# Single replacements in a minibinder against a DNA-directed RNA polymerase subunit

Target, a DNA-directed RNA polymerase subunit from leotiomyceta: MFILTKIADLVQIKPAQFAKLSIDAIEDNLNEKYCNKVIQKLGLCICVYDLLWASEGLIGHGTGVVNVNVECRLVVFRPFKGEVLFARISRCVKDGIHLRTDFFDDIFIPFDELPEGATFNHEQSLWVWHVDGEDMYYDIHEVVRFRVSAEEWHDQTPTKPIEGNEPHEKKPPYRITGTMKEEGLGVCLWWGDDGDAEAAEEPVDNGEI

Starting minibinder, 65 residues: MEKYPFFFRGDDEKGDEVYILLLDDKGIYKVLRLRRNPDNPKVFTPTVVKELTEEEYEELKRQQR

Co-folded model of the target and the binder:
């Protein structure tokens, strides 16, 4: 689920931004600071929703930077436990299935949260659900339905240098774990459900009225 | 005639617009269109496209079960 969260912050407007309308400069700074960032214990910030209040600008000490106190509302992604969500399969590994959305990639289904009879095919690097003499594949990019079981918050304390220039994957600051074990979960097409395409579209009531 | 509006797109073939279900700070459910900024693809611009009635929201919940 997405929620609105109110924040208060100090925004610094640089001289290069003075040609903009002050509201646009404030929003640009807030989006740069918060957009696509995990706020610990709050969720993933998607965007600035609106500005509620802004102070007069005060020139900062010795820099010509204008300091503005603001109150704004942020759009934050914070699913709740037991919520049913849709995602696409991004990667199958021995330990489970990674899922993604347009804005959030840190969704994981552990292997023990797959239905009984699911096995990992090492040749194809895919999970396969063996049921009633049929093989049902967890294909990459397929839309799945899953239930949120937990959220994980990980401290990003820099403790060691990372070897070389190659990234060493750490735990993400915010991770969702879920289950596809229950009836009706997993690849939506297995259940004859194609509503994701229509459910993902703009609501059509703007032409109804 | 109304489709079940979900924000949910795990497909980024276009990725220019995403529809989400927002719970605002007054407890009102809204359908929000997020349009990706072409000059900064990590930034979205939100637009409220519909406020849901309680009945419409409960209908959405029933159909997700």
């Amino acid at each position: 689920m997405f929620i609105l969260t109110k924040i208060a912050d100090l925004v610094q407007i640089k001289p290069a931004q003075f040609a903009k309308l002050s509201i646009d400069a404030i929003e640009d700074n807030l989006n740069e600071k918060y957009c696509n960032k995990v706020i610990q214990k709050l969720g993933l910030c998607i965007c600035v929703y609106d500005l509620l209040w802004a102070s007069e600008g005060l020139i900062g000490h010795g820099t010509g930077v204008v300091n503005v106190n603001v109150e704004c509302r942020l759009v934050v992604f914070r699913p709740f436990k037991g919520e049913v969500l849709f995602a696409r399969i991004s990667r199958c590994v021995k330990d489970g299935i990674h899922l993604r959305t347009d804005f959030f990639d840190d969704i994981f289904i552990p292997f023990d949260e797959l239905p009984e009879g699911a096995t990992f095919n090492h040749e194809q690097s895919l999970w396969v659900w063996h049921v009633d003499g049929e093989d049902m594949y967890y294909d990459i990019h397929e839309v799945v339905r899953f239930r949120v079981s937990a959220e994980e918050w990980h401290d990003q304390t820099p403790t060691k240098p990372i070897e070389g220039n190659e990234p060493h994957e750490k735990k993400p600051p915010y991770r969702i774990t879920g289950t596809m074990k229950e009836e009706g979960l997993g690849v939506c097409l297995w259940w004859g459900d194609d509503g994701d395409a229509e459910a993902a579209e703009e609501p059509v009531d703007n032409g109804e009225i | 005639m109304e489709k079940y509006p979900f924000f949910f797109r795990g497909d980024d073939e276009k990725g220019d617009e995403v529809y989400i279900l927002l719970l605002d700070d007054k407890g009102i459910y809204k359908v929000l269109r997020l349009r990706r900024n072409p000059d900064n693809p990590k930034v979205f611009t939100p637009t409220v496209v519909k406020e849901l009635t309680e009945e419409e929201y409960e209908e959405l919940k029933r159909q997700q079960r």

In the starting model, the binder's first strand lay along target residues Met1 to Leu4, while its second and third strands covered Cys47, Tyr49 and Val75. Its loops reached the target's Asn31, Arg73, Leu85, Phe86, Arg88 and Asp102. All structures and changes in binding were computed, not measured. Each variant was made from the best design so far, termed the parent.

## 1. Leu23Lys

Binder Leu23, in the first strand, rested against target Met1 and shared a backbone hydrogen bond with Phe2. The Leu23Lys variant was predicted to bind less strongly than the parent. The pose shifted, and lysine found no lasting contact. Because lysine retains the same backbone groups, leucine's hydrophobic packing probably helped hold the strands together.

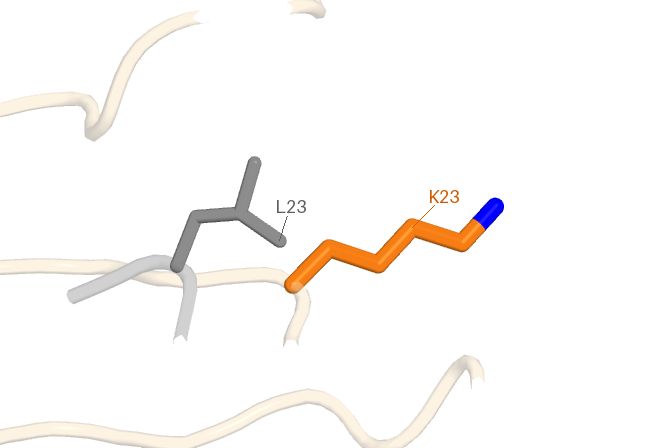
Leu23Lys, with the parent overlaid on the new pose, the old side chain gray and the new one orange; target residues, blue in other close-ups, are too distant to appear. Dashes in these pictures mark polar contacts in a single prediction; the description keeps to bonds found in a majority of the models.

## 2. Arg9Glu

Arg9, in a binder loop, only grazed target Asp102. With Arg9Glu, the binder likely ranked above the parent, and this variant became the new parent. Glu9 formed a salt bridge with target Arg88 and a backbone hydrogen bond to Asp102, while a shift in pose brought binder Phe44 against target Phe103. Reversing the charge plausibly turned repulsion from Arg88 into attraction.

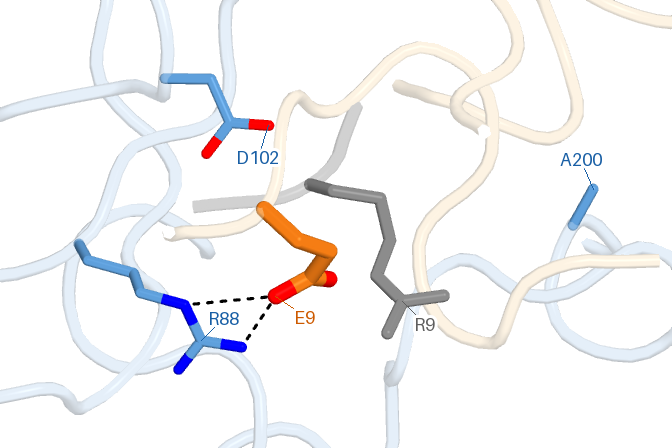
Arg9Glu with target Arg88, Asp102 and Ala200.

## 3. Glu9Lys

Glu9Lys replaced the binder's new glutamate, which engaged target Arg88 and Asp102. Against the parent, it lost heavily on predicted binding. Lys9 lay against Asp102 without either polar link, and binder Leu22 parted from target Tyr49. A positive charge near Arg88 appeared unfavorable, even with an aspartate close by.

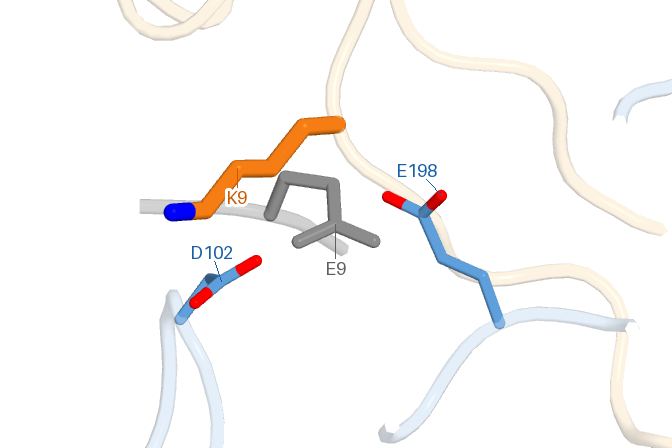
Glu9Lys with target Asp102 and Glu198, the parent overlaid on the new pose.

## 4. Lys30Arg

From the second strand, binder Lys30 made a hydrogen bond to target Tyr49. The binder carrying Lys30Arg was predicted to underperform the parent. Arginine only brushed the tyrosine, and the hydrogen bond disappeared. Since charge was conserved, the reach and shape of lysine probably suited this spot better than a broad guanidinium group.

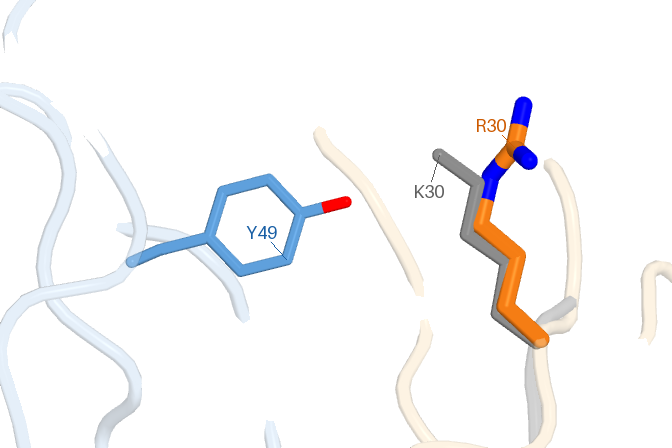
Lys30Arg beside target Tyr49.

## 5. Asp25Ser

Binder loop residue Asp25 sat against target Arg73 in a salt bridge. Carrying Asp25Ser, the binder formed a far weaker computed interaction than the parent. It could no longer be placed reliably on the target, suggesting that a neutral hydroxyl could not stand in for the carboxylate.

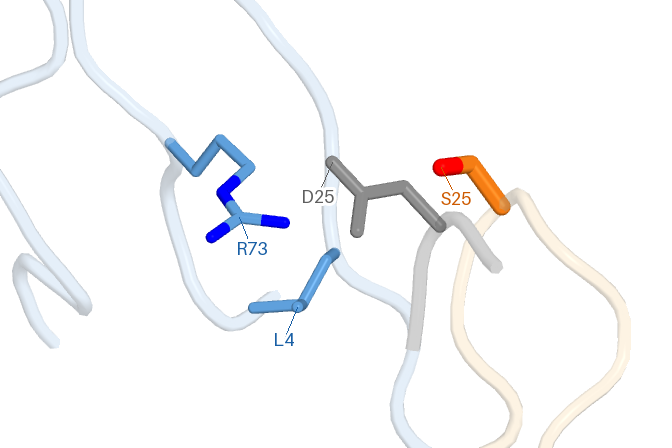
Asp25Ser with target Leu4 and Arg73.

## 6. Pro46Thr

Pro46, in the binder's third strand, nestled against target Cys47 and Tyr49. With Pro46Thr, predicted binding went down. Threonine merely skimmed those residues and target Val48. Binder Phe44 gained contact with Cys47, but binder Leu22 and Leu34 left target Tyr49 and Phe103, respectively. Proline's compact, nonpolar ring likely fitted this surface better.

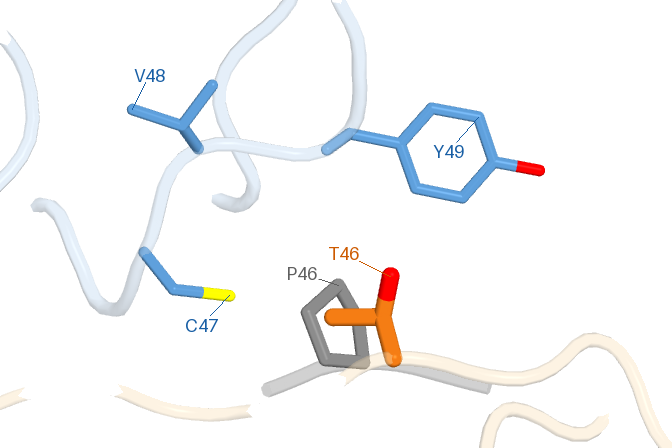
Pro46Thr with target Cys47, Val48 and Tyr49.

## 7. Gln63Arg

Gln63, in the binder's helix, had no persistent target contact. The Gln63Arg variant was expected to bind about as strongly as the parent and was not kept. Arginine also found no stable partner, consistent with a position outside the interface.

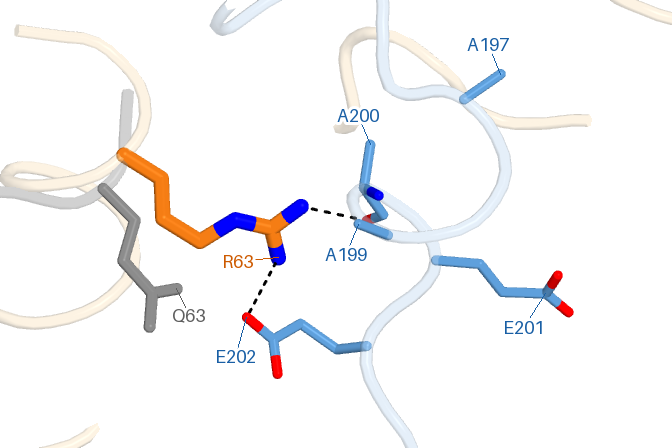
Gln63Arg with target Ala197, Ala199, Ala200, Glu201 and Glu202.

## 8. Leu22Val

Binder Leu22, in the first strand, touched target Phe2, Ile3, Leu4 and Tyr49. With Leu22Val, the binder likely ranked alongside the parent, which was retained. Valine kept all but the Tyr49 contact, and binder Leu34 moved off target Phe103. A smaller hydrophobic side chain apparently sufficed against the target's N-terminal strand.

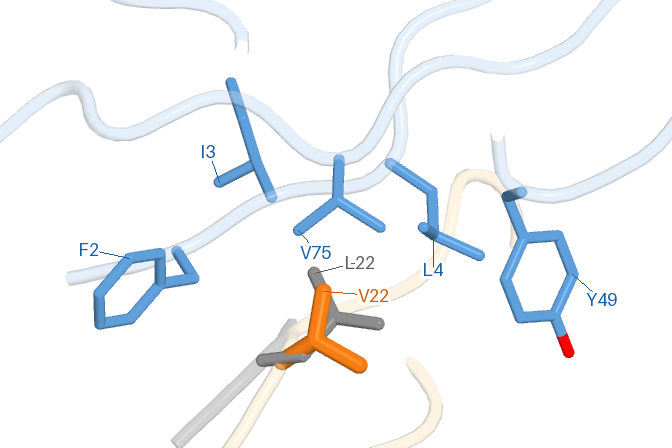
Leu22Val with target Phe2, Ile3, Leu4, Tyr49 and Val75.

## 9. Asp25Ala

Asp25Ala replaced the binder loop aspartate that paired with target Arg73. Against the parent, it likely lost on binding by a wide margin. No dependable binding arrangement emerged. As serine had fared similarly, the negative charge seemed the important feature, although a difference in side-chain reach could also have contributed.

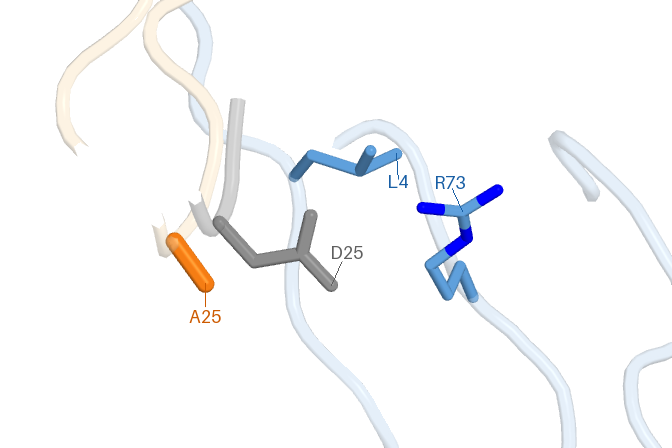
Asp25Ala with target Leu4 and Arg73.

## 10. Leu34Glu

Binder Leu34, in the second strand, leaned on target Phe103. Carrying Leu34Glu, the binder had a much weaker modelled interaction than the parent, and its placement became uncertain. Leu22Val had shed the same Phe103 contact without evident cost, so the penalty more likely came from bringing a carboxylate near a hydrophobic patch.

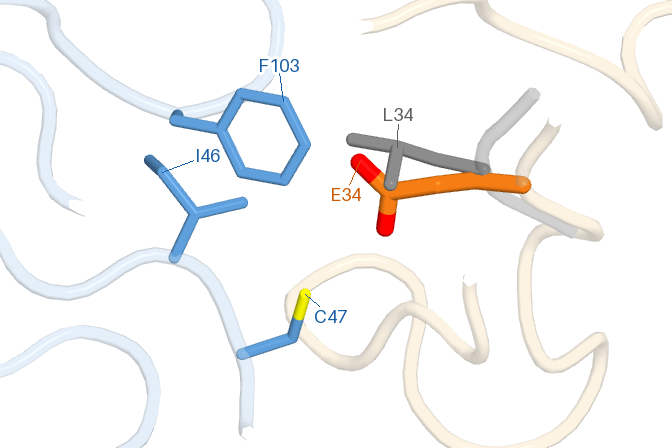
Leu34Glu overlaid on the parent's pose, with target Ile46, Cys47 and Phe103.

## 11. Glu2Arg

Glu2, in the binder's N-terminal loop, made no sustained contact with the target. With Glu2Arg, predicted binding stayed about level, and the parent was kept. The pose shifted, but arginine also remained unengaged, suggesting that charge mattered little at this position.

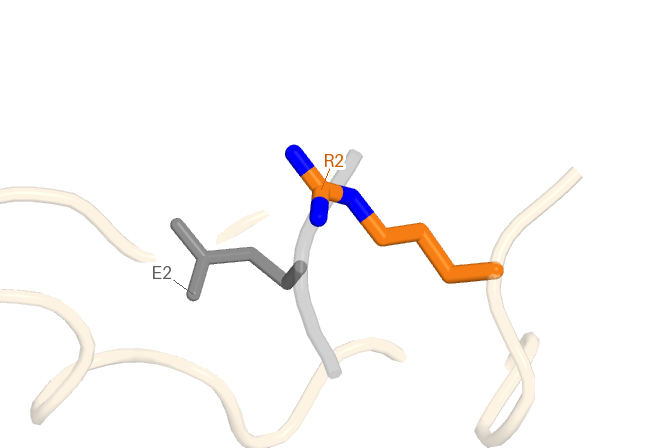
Glu2Arg, the parent overlaid on the new pose, with no target residue near enough to draw.

## 12. Glu9Asp

Binder Glu9 held a salt bridge to target Arg88 and a backbone hydrogen bond to Asp102. The Glu9Asp variant was predicted to bind about as strongly as the parent, so glutamate stayed. Aspartate lay against Arg88 and preserved the salt bridge, although its charge came close to that of Asp102. Either acid therefore appeared acceptable.

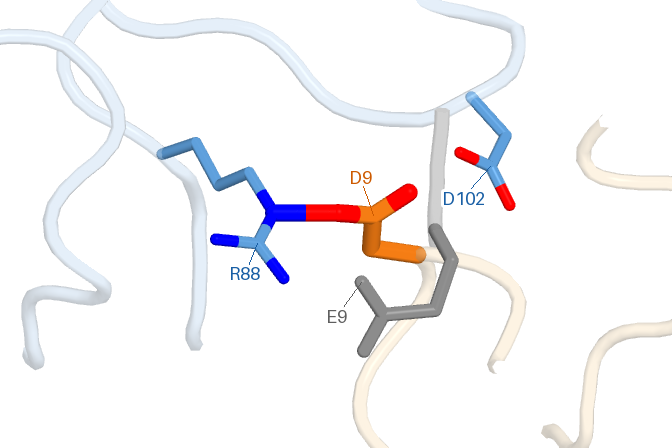
Glu9Asp with target Arg88 and Asp102.

## 13. Lys3Glu

Lys3, in the binder's N-terminal loop, made only glancing contact with target Asp194. With Lys3Glu, the binder likely ranked above the parent, and the replacement was carried forward. Glu3 had no steady partner, and in the shifted pose binder Leu34 and Phe44 both left target Phe103. These contacts did not explain the gain.

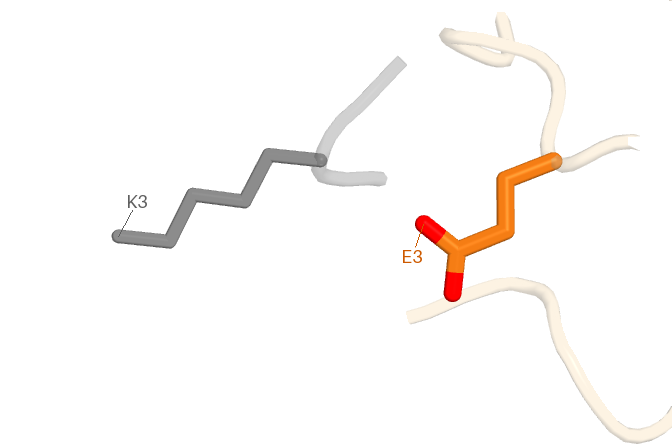
Lys3Glu, the previous binder overlaid on the new pose, with no target residue near enough to draw.

## 14. Glu9Arg

In the new parent, binder Glu9 made backbone hydrogen bonds to target Arg88 and Asp102. Glu9Arg, which restored the starting residue, lost heavily to the parent on predicted binding. Arginine settled on target Phe86 instead, while binder Val18 and Phe44 met target Asp102 and Phe103, respectively. As with lysine, repulsion from Arg88 may have displaced the loop.

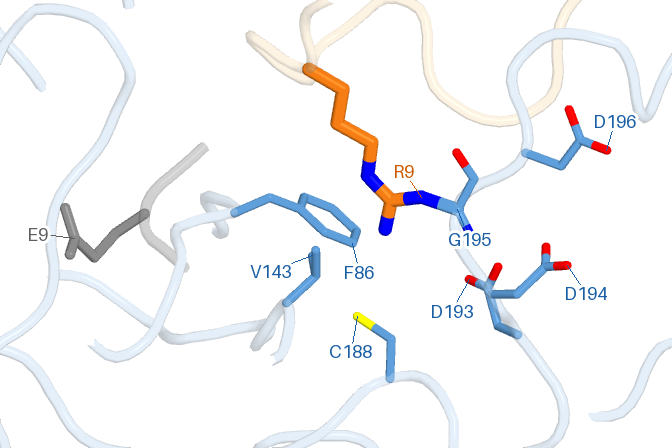
Glu9Arg, the parent overlaid on the new pose, with target residues including Phe86, Val143, Cys188 and Asp194.

## 15. Gly15Val

Binder loop residue Gly15 had no regular contact with the target. The binder carrying Gly15Val was computed to underperform the parent. Valine made no lasting contact either, yet the binder adopted a different pose. Direct contacts offered no explanation; the loop may have needed backbone angles that a branched residue adopts poorly.

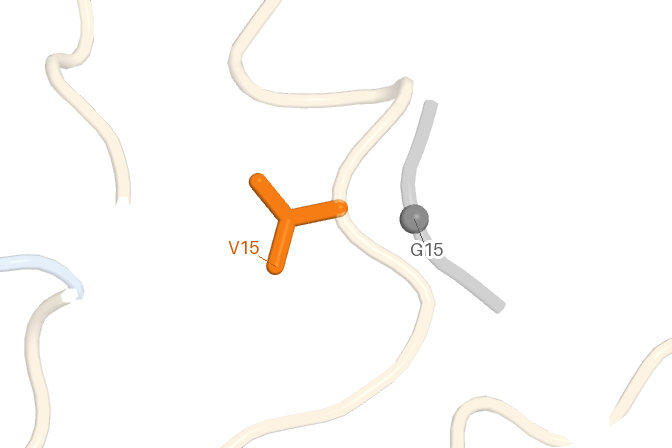
Gly15Val, with no target residue near enough to draw.

## Final design and target preferences

The best design carried Lys3Glu/Arg9Glu and was predicted to bind far better than the starting binder, with a confidently modelled interface.

Final sequence: MEEYPFFFEGDDEKGDEVYILLLDDKGIYKVLRLRRNPDNPKVFTPTVVKELTEEEYEELKRQQR

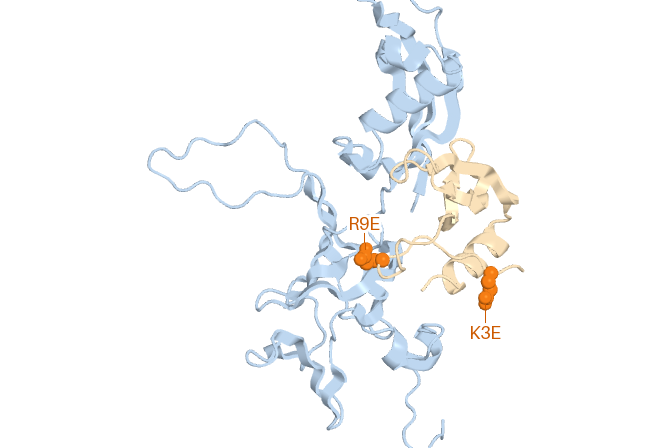
The final complex, with the target pale blue, the binder pale orange and the Lys3Glu/Arg9Glu side chains as orange spheres.

The predictions favored a hydrophobic first strand, with binder Ile20, Leu22 and Leu23 along target Met1 to Leu4 and valine tolerated at position 22. Around target Tyr49, they preferred a hydrogen-bonding lysine at binder position 30 and proline at 46, accompanied by Leu32 and Val48. Binder Phe7 covered target Asp102 and Phe103, binder Phe8 lay on target Phe86 to Arg88 and Val143, and binder Lys61 paired with target Glu83, although these three positions were never varied.

Acidic residues were favored at binder position 25, where aspartate met target Arg73, and at position 9, near target Arg88. Glutamate or aspartate served at the latter, although the final model showed backbone hydrogen bonds there rather than a salt bridge. Glutamate was also preferred at position 3, for reasons that remained unclear.

The predictions argued most strongly against a positive charge at binder position 9, a small neutral residue at 25 and glutamate at 34. They also disfavored lysine at 23, arginine at 30, threonine at 46 and valine in place of Gly15.